# Reading a nanobody interface, swap by swap

The target is a TonB C-terminal domain-containing protein from Bacteriovoracales.

Target sequence: MKVLALLLLVSCSTFEKRDQARDLQSQMLRALNEKSPEFANCAKEHNLFKELGNDRVRVVLDLDINSKGQVEKFKIDNQQYPRKFVDCMFSVADLIIFPKLEKDQVVELTQPFIFSK

Starting nanobody, numbered sequentially rather than by an antibody scheme: DVQLVESGGGLVQPGGSLRLSCAASGRTESIQLMGWFRQAPGKEREFVVAISRRGGTKDAVSLEGRFTISRDNAKNTVYLQINSLRPEDTAVYYCASSLLYVRTSYSGPEYYQYWGQGTLVTVSS

The predicted pose of the binder on its target:
């Protein structure tokens, strides 16, 4: 008798939700990282490194992602970045299509990026 | 993976206060939500309060604002301040973390992937 296997099946929904969140996070990060060349080009085209005087800049992206997988809100953590850089980053982020969610869900995703010359 | 270690539990008198700590280590950059749960003897694990990576907080309405969560980003540590302690607050308190913050999905233990071992709070009259 496989009572242990039956107990695992009874708790499957909790276990599946934990695994589902891991998979969804990975898919969202992959979708975001597929735009890394475009994000890097924003830094290059708008002189991020010269304007800040650094060879390496940490930028934190805050994204609200709606149930259709669309970016609903975008913010960068530091308001001192060049305006054209911020606008470029927003334009790139706005094009990303993330995985769809259950109806009326919104995901808050906060992701740091490191830009290097 | 993420490791969570709670501390600060102990024996306290009714009306007292206590601050619990939860130190996170490992892949902490993957955490989007940190929460506190509690489990009294013979009861289900119940949601207390949570804080998102942006600092937004959610709390259980039934706890009447006596439980406050805060975060120290430099230490990867989350705190639970418990005020006006009552005997019914006696429980094991657990820290939990989630890789995903869905705004409508934060109060169930099924939304959290990593858990600490718990710290006991005893409120004796």
């Amino acid at each position: 008798m496989k009572v242990l296997a039956l107990l695992l099946l009874v708790s499957c929904s909790t276990f599946e939700k934990r695994d589902q969140a891991r998979d969804l996070q990975s898919q969202m990060l992959r979708a975001l990282n597929e735009k890394s060349p475009e994000f890097a080009n924003c830094a290059k085209e708008h002189n991020l490194f010269k304007e800040l005087g650094n060879d390496r800049v940490r930028v934190v992206l805050d994204l609200d992602i709606n149930s259709k997988g669309q970016v609903e809100k975008f913010k960068i953590d530091n308001q001192q970045y060049p305006r054209k850089f911020v606008d470029c980053m927003f334009s790139v982020a706005d094009l990303i299509i993330f995985p769809k969610l259950e109806k009326d869900q919104v995901v808050e995703l906060t992701q740091p990026f490191i830009f290097s010359k | 993976d993420v490791q969570l270690v709670e501390s600060g539990g102990g024996l306290v008198q009714p009306g007292g206060s206590l601050r619990l700590s939860c130190a996170a280590s490992g892949r902490t950059e993957s955490i989007q939500l940190m929460g506190w749960f509690r489990q009294a003897p013979g009861k289900e694990r119940e949601f207390v309060v949570a804080i998102s990576r942006r600092g937004g907080t959610k709390d259980a309405v039934s706890l009447e604002g006596r439980f406050t969560i805060s975060r120290d980003n430099a230490k990867n540590t989350v705190y639970l301040q418990i005020n006006s302690l009552r005997p019914e607050d006696t429980a094991v308190y657990y820290c939990a973390s989630s890789l995903l913050y869905v705004r409508t999905s934060y109060s169930g233990p099924e939304y959290y992937q990593y858990w600490g071992q718990g710290t006991l709070v005893t409120v004796s009259s």

All structures and outcomes here are computed predictions, plausible but untested by experiment.

## 1. L99N

Leu99, in the binder's CDR3, lies against the target's Arg22 and Gln25, with a backbone hydrogen bond to the latter. With asparagine here, the candidate is predicted to bind far worse. Asn99 only grazes target Gln25 and Leu109, and the hydrogen bond is gone. A small polar amide probably cannot replace leucine's packing against the helix.

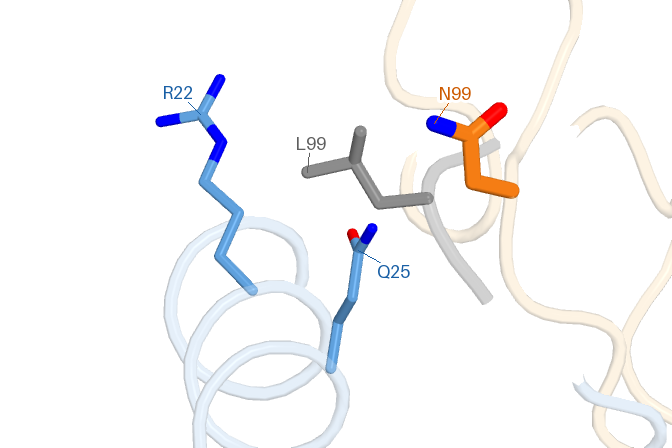
L99N beside target Arg22 and Gln25, with the old side chain gray, the new one orange and target residues blue. Each close-up shows one of several predicted models, with close polar atoms joined by dashes; the discussion ignores those that don't recur across predictions.

## 2. Y111F + Y112R

In CDR3, Tyr111 brushes the target's Lys17, and Tyr112 makes a backbone hydrogen bond to its Arg18. The calculation strongly disfavors the pair. The pose shifts, Phe111 finds no lasting partner, and Arg112 rests on Arg18 without that bond. Adding positive charge beside a basic patch may be the problem, though neither swap is tested alone.

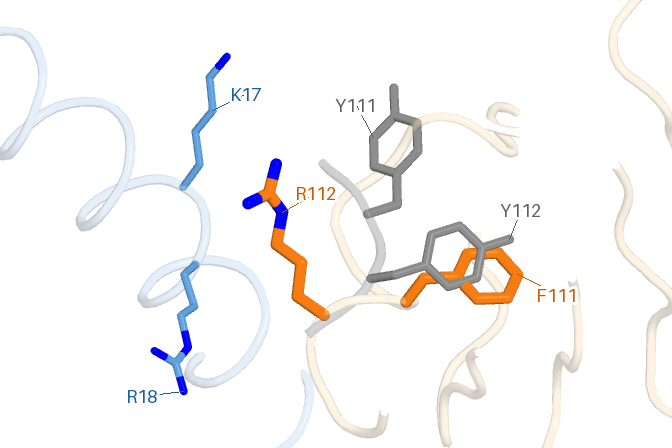
Y111F + Y112R with target Lys17 and Arg18.

## 3. E29Y + Y101W

Glu29 in CDR1 forms a salt bridge with target Arg58, while Tyr101 in CDR3 pairs backbone to backbone with target Glu108. This candidate is expected to be a much weaker binder. Trp101 keeps the pairing and adds a hydrogen bond to Glu108, but Tyr29 has no steady contact. The missing salt bridge is the likelier cost.

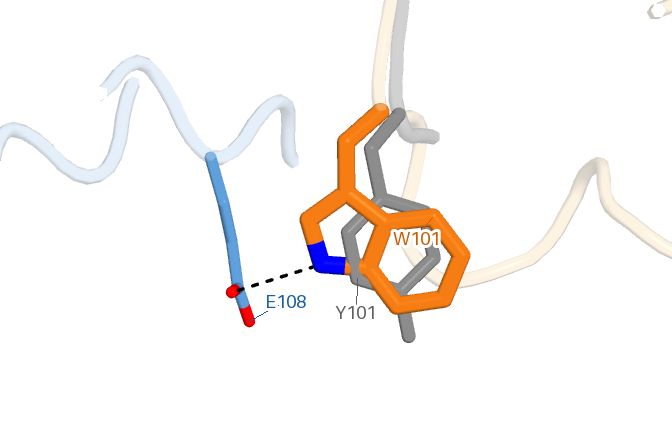
Y101W with target Glu108.

## 4. R53I

Arg53 in CDR2 leans on target Thr110, close to the like charge of target Arg58. The swap is predicted to be harmless but no improvement, so the starting sequence remains the working design. Ile53 still touches Thr110 and removes the charge conflict, which suggests that the repulsion costs little in this pose.

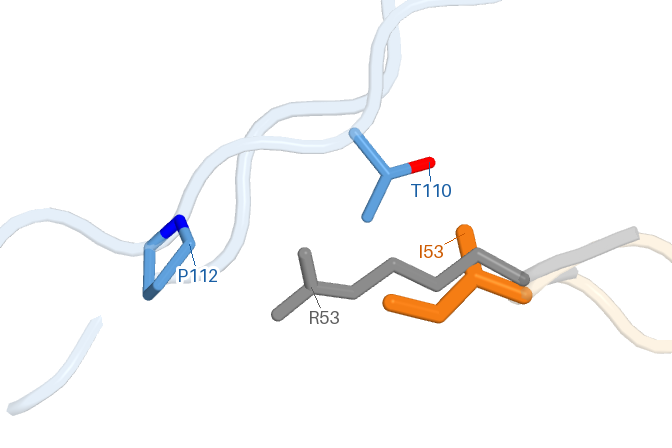
R53I near target Thr110 and Pro112.

## 5. L99H + L100M

The binder's Leu99 meets target Arg22 and Gln25, and its Leu100 sits between the target's helix (Ala21, Leu24) and strand (Val107). Replacing both is predicted to be very harmful. In a shifted pose, Met100 reaches target Leu24, Gln25, Val107 and Leu109, while His99 makes only glancing contacts. As with asparagine, a polar residue at 99 seems a poor substitute, although methionine may share the blame.

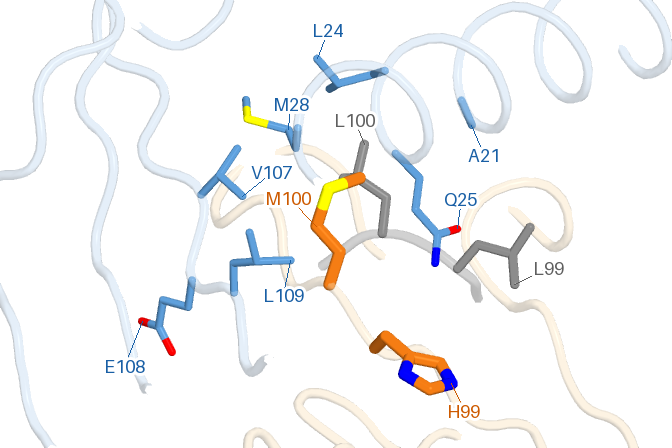
L99H + L100M among target Ala21, Leu24, Gln25, Val107 and Leu109.

## 6. R54N + L100E

Arg54 in CDR2 forms salt bridges with the target's Asp62, Asp64 and Glu108, while binder Leu100 occupies the nonpolar patch between helix and strand. The candidate is heavily disfavored by the calculation. No reliable pose emerges, so there are no new contacts to read. Removing a positive charge from an acidic cluster and putting a carboxylate among nonpolar side chains could each be costly.

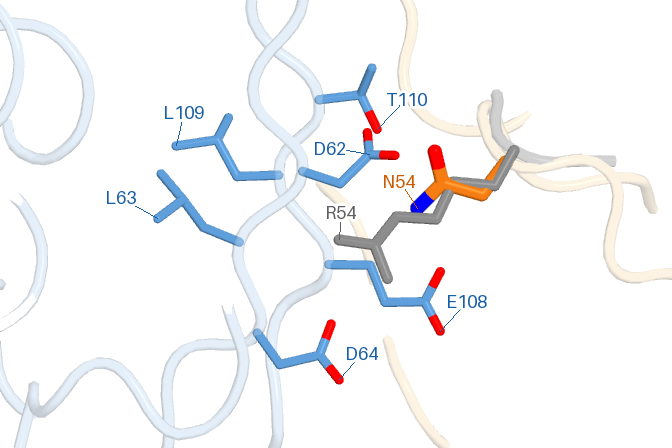
R54N laid onto the earlier design's pose, near target Asp62, Asp64 and Glu108.

## 7. Q32N

Gln32 in CDR1 touches target Leu109 and hydrogen-bonds to the backbone of target Thr110. With the shorter amide, the nanobody is predicted to bind worse. Asn32 keeps these interactions and adds a hydrogen bond to Thr110, while binder Tyr112 loses its bond to target Arg18. The local contacts do not explain the decline.

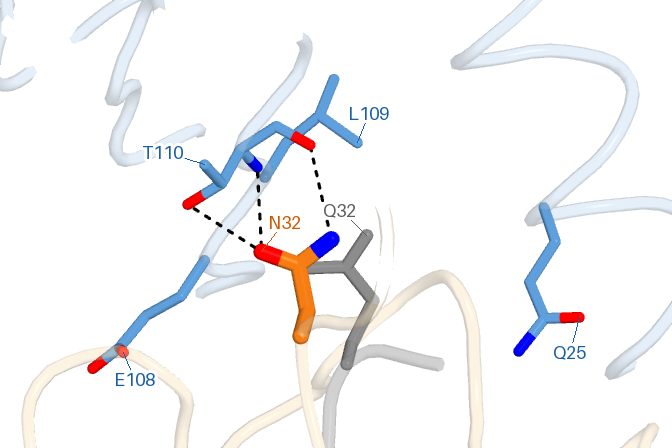
Q32N with target Glu108, Leu109 and Thr110.

## 8. Y111W

The binder's Tyr111 only skims target Lys17. Tryptophan is favored by the calculation and enters the working design. Its larger ring settles on Ala21 in the target's helix, and the pose shifts. Binder Arg53 leaves the vicinity of target Arg58 and forms a salt bridge with target Asp62. Candidate 2 gains that bridge too and fares badly, so the new helix packing is probably an important part of the benefit.

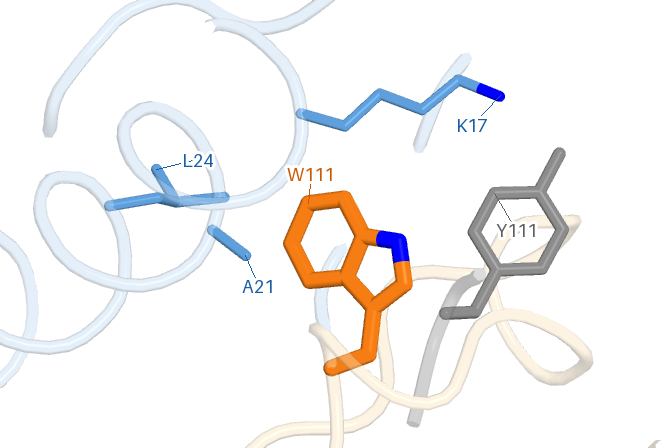
Y111W beside target Lys17, Ala21 and Leu24.

## 9. V102I + E110R

In the new pose, Val102 of CDR3 contacts target Val107, and Glu110 of the same loop lies along target Lys17, Arg18 and Ala21. The candidate is expected to be a weaker binder than the working design. Ile102 adds contact with target Gln105, but Arg110 retains only Lys17. Reversing the charge beside this basic stretch is the more plausible culprit.

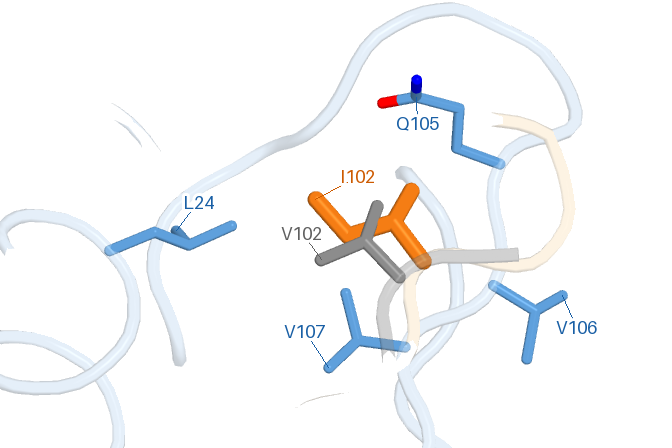
V102I with target Gln105, Val106 and Val107.

## 10. R54L + W111L

Binder Arg54 now bridges to target Asp64 and Glu108, near the like charge of target Lys73, and binder Trp111 covers target Ala21. Leucine at both sites is predicted to be severely harmful. Leu54 hardly reaches Glu108, and Leu111 has no stable contact. Lost salt bridges and lost ring packing probably both contribute.

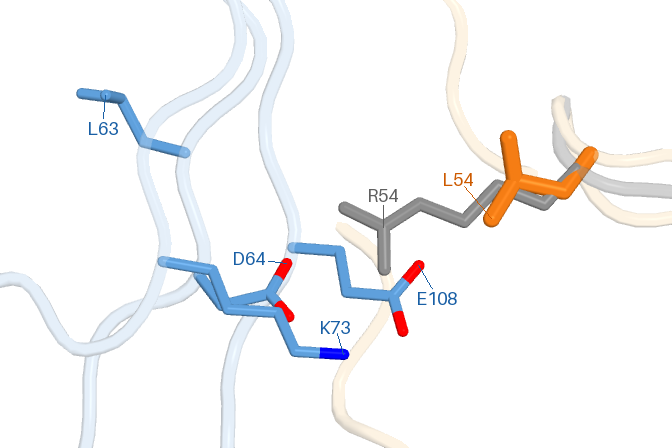
R54L near target Asp64, Lys73 and Glu108.

## 11. S98G + V102G

Within CDR3, Ser98 lightly touches target Gln25 and Val102 rests on target Val107. The glycine version is predicted to bind much worse. Gly98 loses touch with the target, Gly102 merely grazes it, and binder Arg53 gives up its bridge to target Asp62. New backbone hydrogen bonds to target Gln105 apparently cannot offset poorer packing and what is probably a floppier loop.

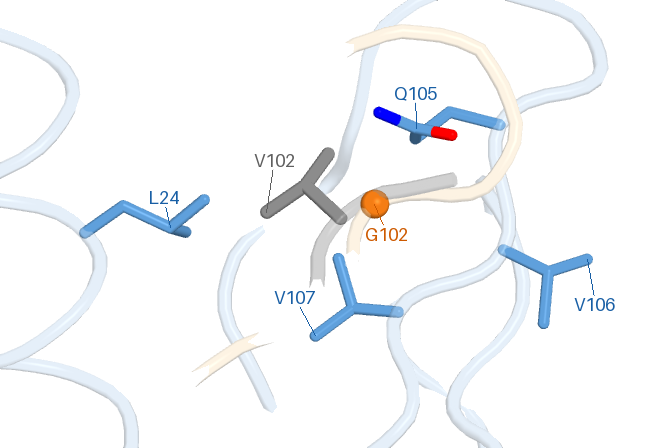
V102G beside target Gln105, Val106 and Val107.

## 12. M34Y + V102L

Met34 in CDR1 has no persistent target contact, while binder Val102 sits against target Val107. The pair is predicted to be helpful, and both swaps are carried forward. Leu102 spans target Gln105 and Val107, and the binder's Arg103 and Thr104 gain backbone hydrogen bonds to Gln105. A closer fit to this target loop is the likely reason. Tyr34 stays off the target, but an indirect contribution cannot be excluded.

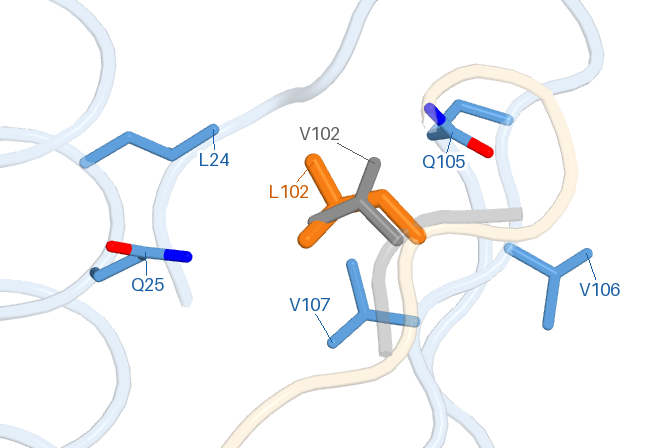
V102L among target Leu24, Gln25, Gln105 and Val107.

## 13. L100I + Y101L

Binder Leu100 now nestles among target Gln25, Met28, Val107 and Leu109, and binder Tyr101 pairs with the backbone of target Glu108. The calculation disfavors this candidate. Leu101 preserves the pairing, but Ile100 trades Met28 and Leu109 for target Leu24, and hydrogen bonds to target Gln105 disappear. Isoleucine, branched close to its backbone, may fit the patch less well, and losing the ring at 101 could also matter.

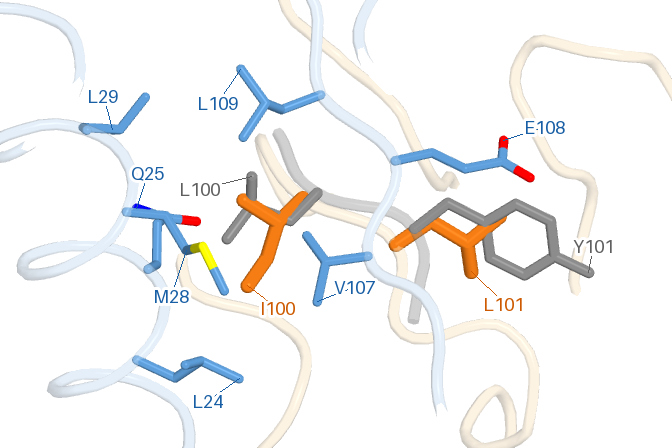
L100I + Y101L with target Leu24, Met28, Val107, Glu108 and Leu109.

## 14. R103K

Arg103 in CDR3 forms salt bridges with target Asp64 and Glu108, and backbone hydrogen bonds with target Gln105 and Val106. The lysine variant is expected to be a far weaker binder. Lys103 holds on to Glu108 and Val106 but loses Asp64 and Gln105. Charge alone seems insufficient: arginine's broad guanidinium group can probably span the acids in a way that lysine's amine cannot.

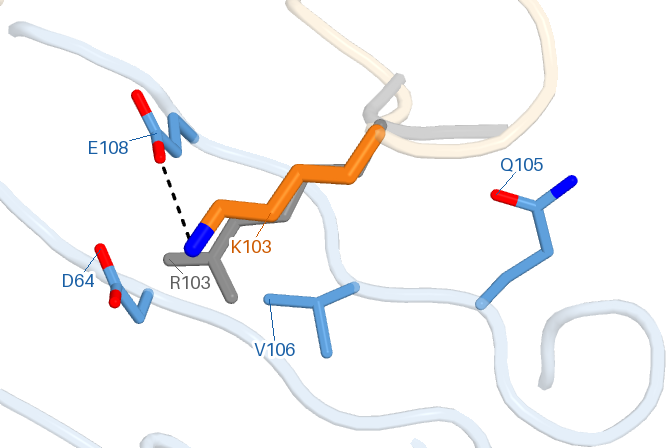
R103K with target Asp64, Gln105, Val106 and Glu108.

## 15. Q32N

In the current working design, binder Gln32 touches target Glu108 and Leu109 and hydrogen-bonds to target Thr110. This time the asparagine variant is predicted to bind better, and it is kept. Asn32 retains Leu109 and Thr110, while binder Ser98 gains a hydrogen bond to target Gln25. The same swap is disfavored in candidate 7, so context matters; perhaps the shorter side chain suits the pose that arrives with Trp111.

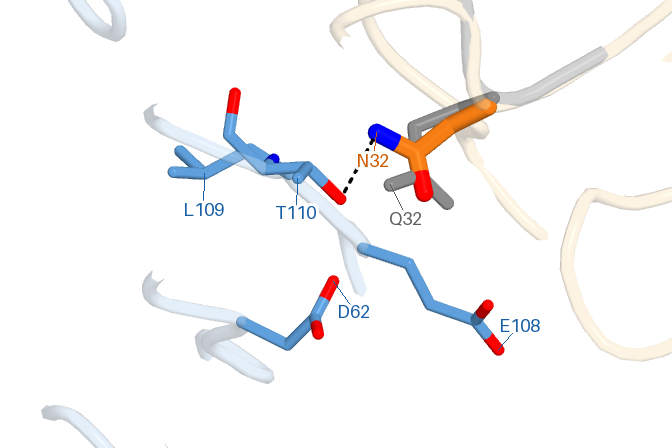
Q32N near target Asp62, Glu108, Leu109 and Thr110.

## 16. E29Y + R53M

Binder Glu29 pairs with target Arg58, while binder Arg53 bridges to target Asp62 and hydrogen-bonds to target Thr110. The swaps are predicted to be very harmful. Tyr29 lies on target Pro112 and Met53 on Thr110, and although binder Arg54 picks up Asp62, the original bridges are gone. Nonpolar contact probably cannot replace them. Both candidates containing E29Y fare badly, which casts suspicion on it without isolating it.

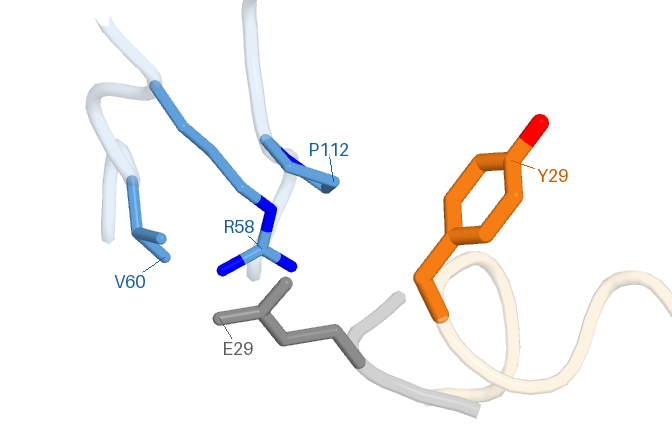
E29Y beside target Arg58, Val60 and Pro112.

## 17. L100M + E110D

Binder Leu100 is surrounded by target Gln25, Met28, Leu29, Val107 and Leu109, and binder Glu110 lies along target Lys17, Arg18 and Ala21. The candidate is predicted to bind worse and is set aside. Met100 keeps only Gln25 and Val107, and Asp110 only Arg18. Both swaps preserve the general chemistry, so shape and reach are the likely issue.

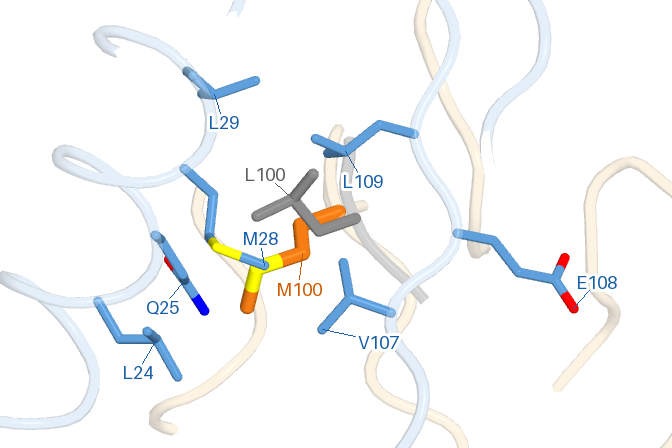
L100M among target Gln25, Met28, Leu29, Val107 and Leu109.

## The resulting design

The best design is candidate 15, carrying Q32N + M34Y + V102L + Y111W. It is predicted to bind far better than the starting nanobody, and its interface is modelled with confidence.

Final sequence: DVQLVESGGGLVQPGGSLRLSCAASGRTESINLYGWFRQAPGKEREFVVAISRRGGTKDAVSLEGRFTISRDNAKNTVYLQINSLRPEDTAVYYCASSLLYLRTSYSGPEWYQYWGQGTLVTVSS

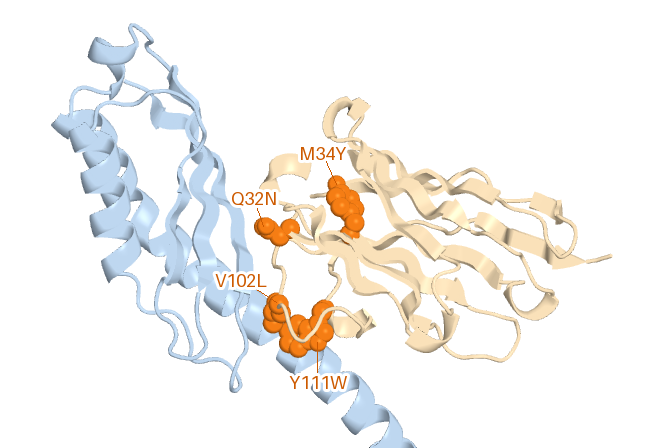
The whole final complex, with the target pale blue, the binder pale orange and side chains that differ from the start as orange spheres.

## What this target wants from a binder

The predictions favor a CDR3 that runs along the target's strand and adjoining loop, with binder Tyr101 and Arg103 bonding backbone to backbone with target Glu108 and Val106. Well-fitted nonpolar side chains accompany this pairing: Leu100 between the target's helix and strand, Leu102 against its Gln105 and Val107, and Trp111 on its Ala21 and Leu24.

Around that core, the calculation favors complementary charge. Binder arginines at 53, 54 and 103 meet the target's Asp62, Asp64 and Glu108, with the clearest evidence at 103; position 53 tolerates isoleucine in the starting pose. Binder Glu29 pairs with target Arg58, and binder Glu110 lies by target Lys17 and Arg18. A short amide at binder position 32 suits target Thr110, though only in the later background.

The predictions argue against polar residues at binder position 99 and lysine at 103. Less directly, because the swaps come in pairs, they also discourage glycines at 98 and 102, removing the charges at 29 or 54, reshaping Leu100, and placing positive charge beside the target's basic stretch of helix.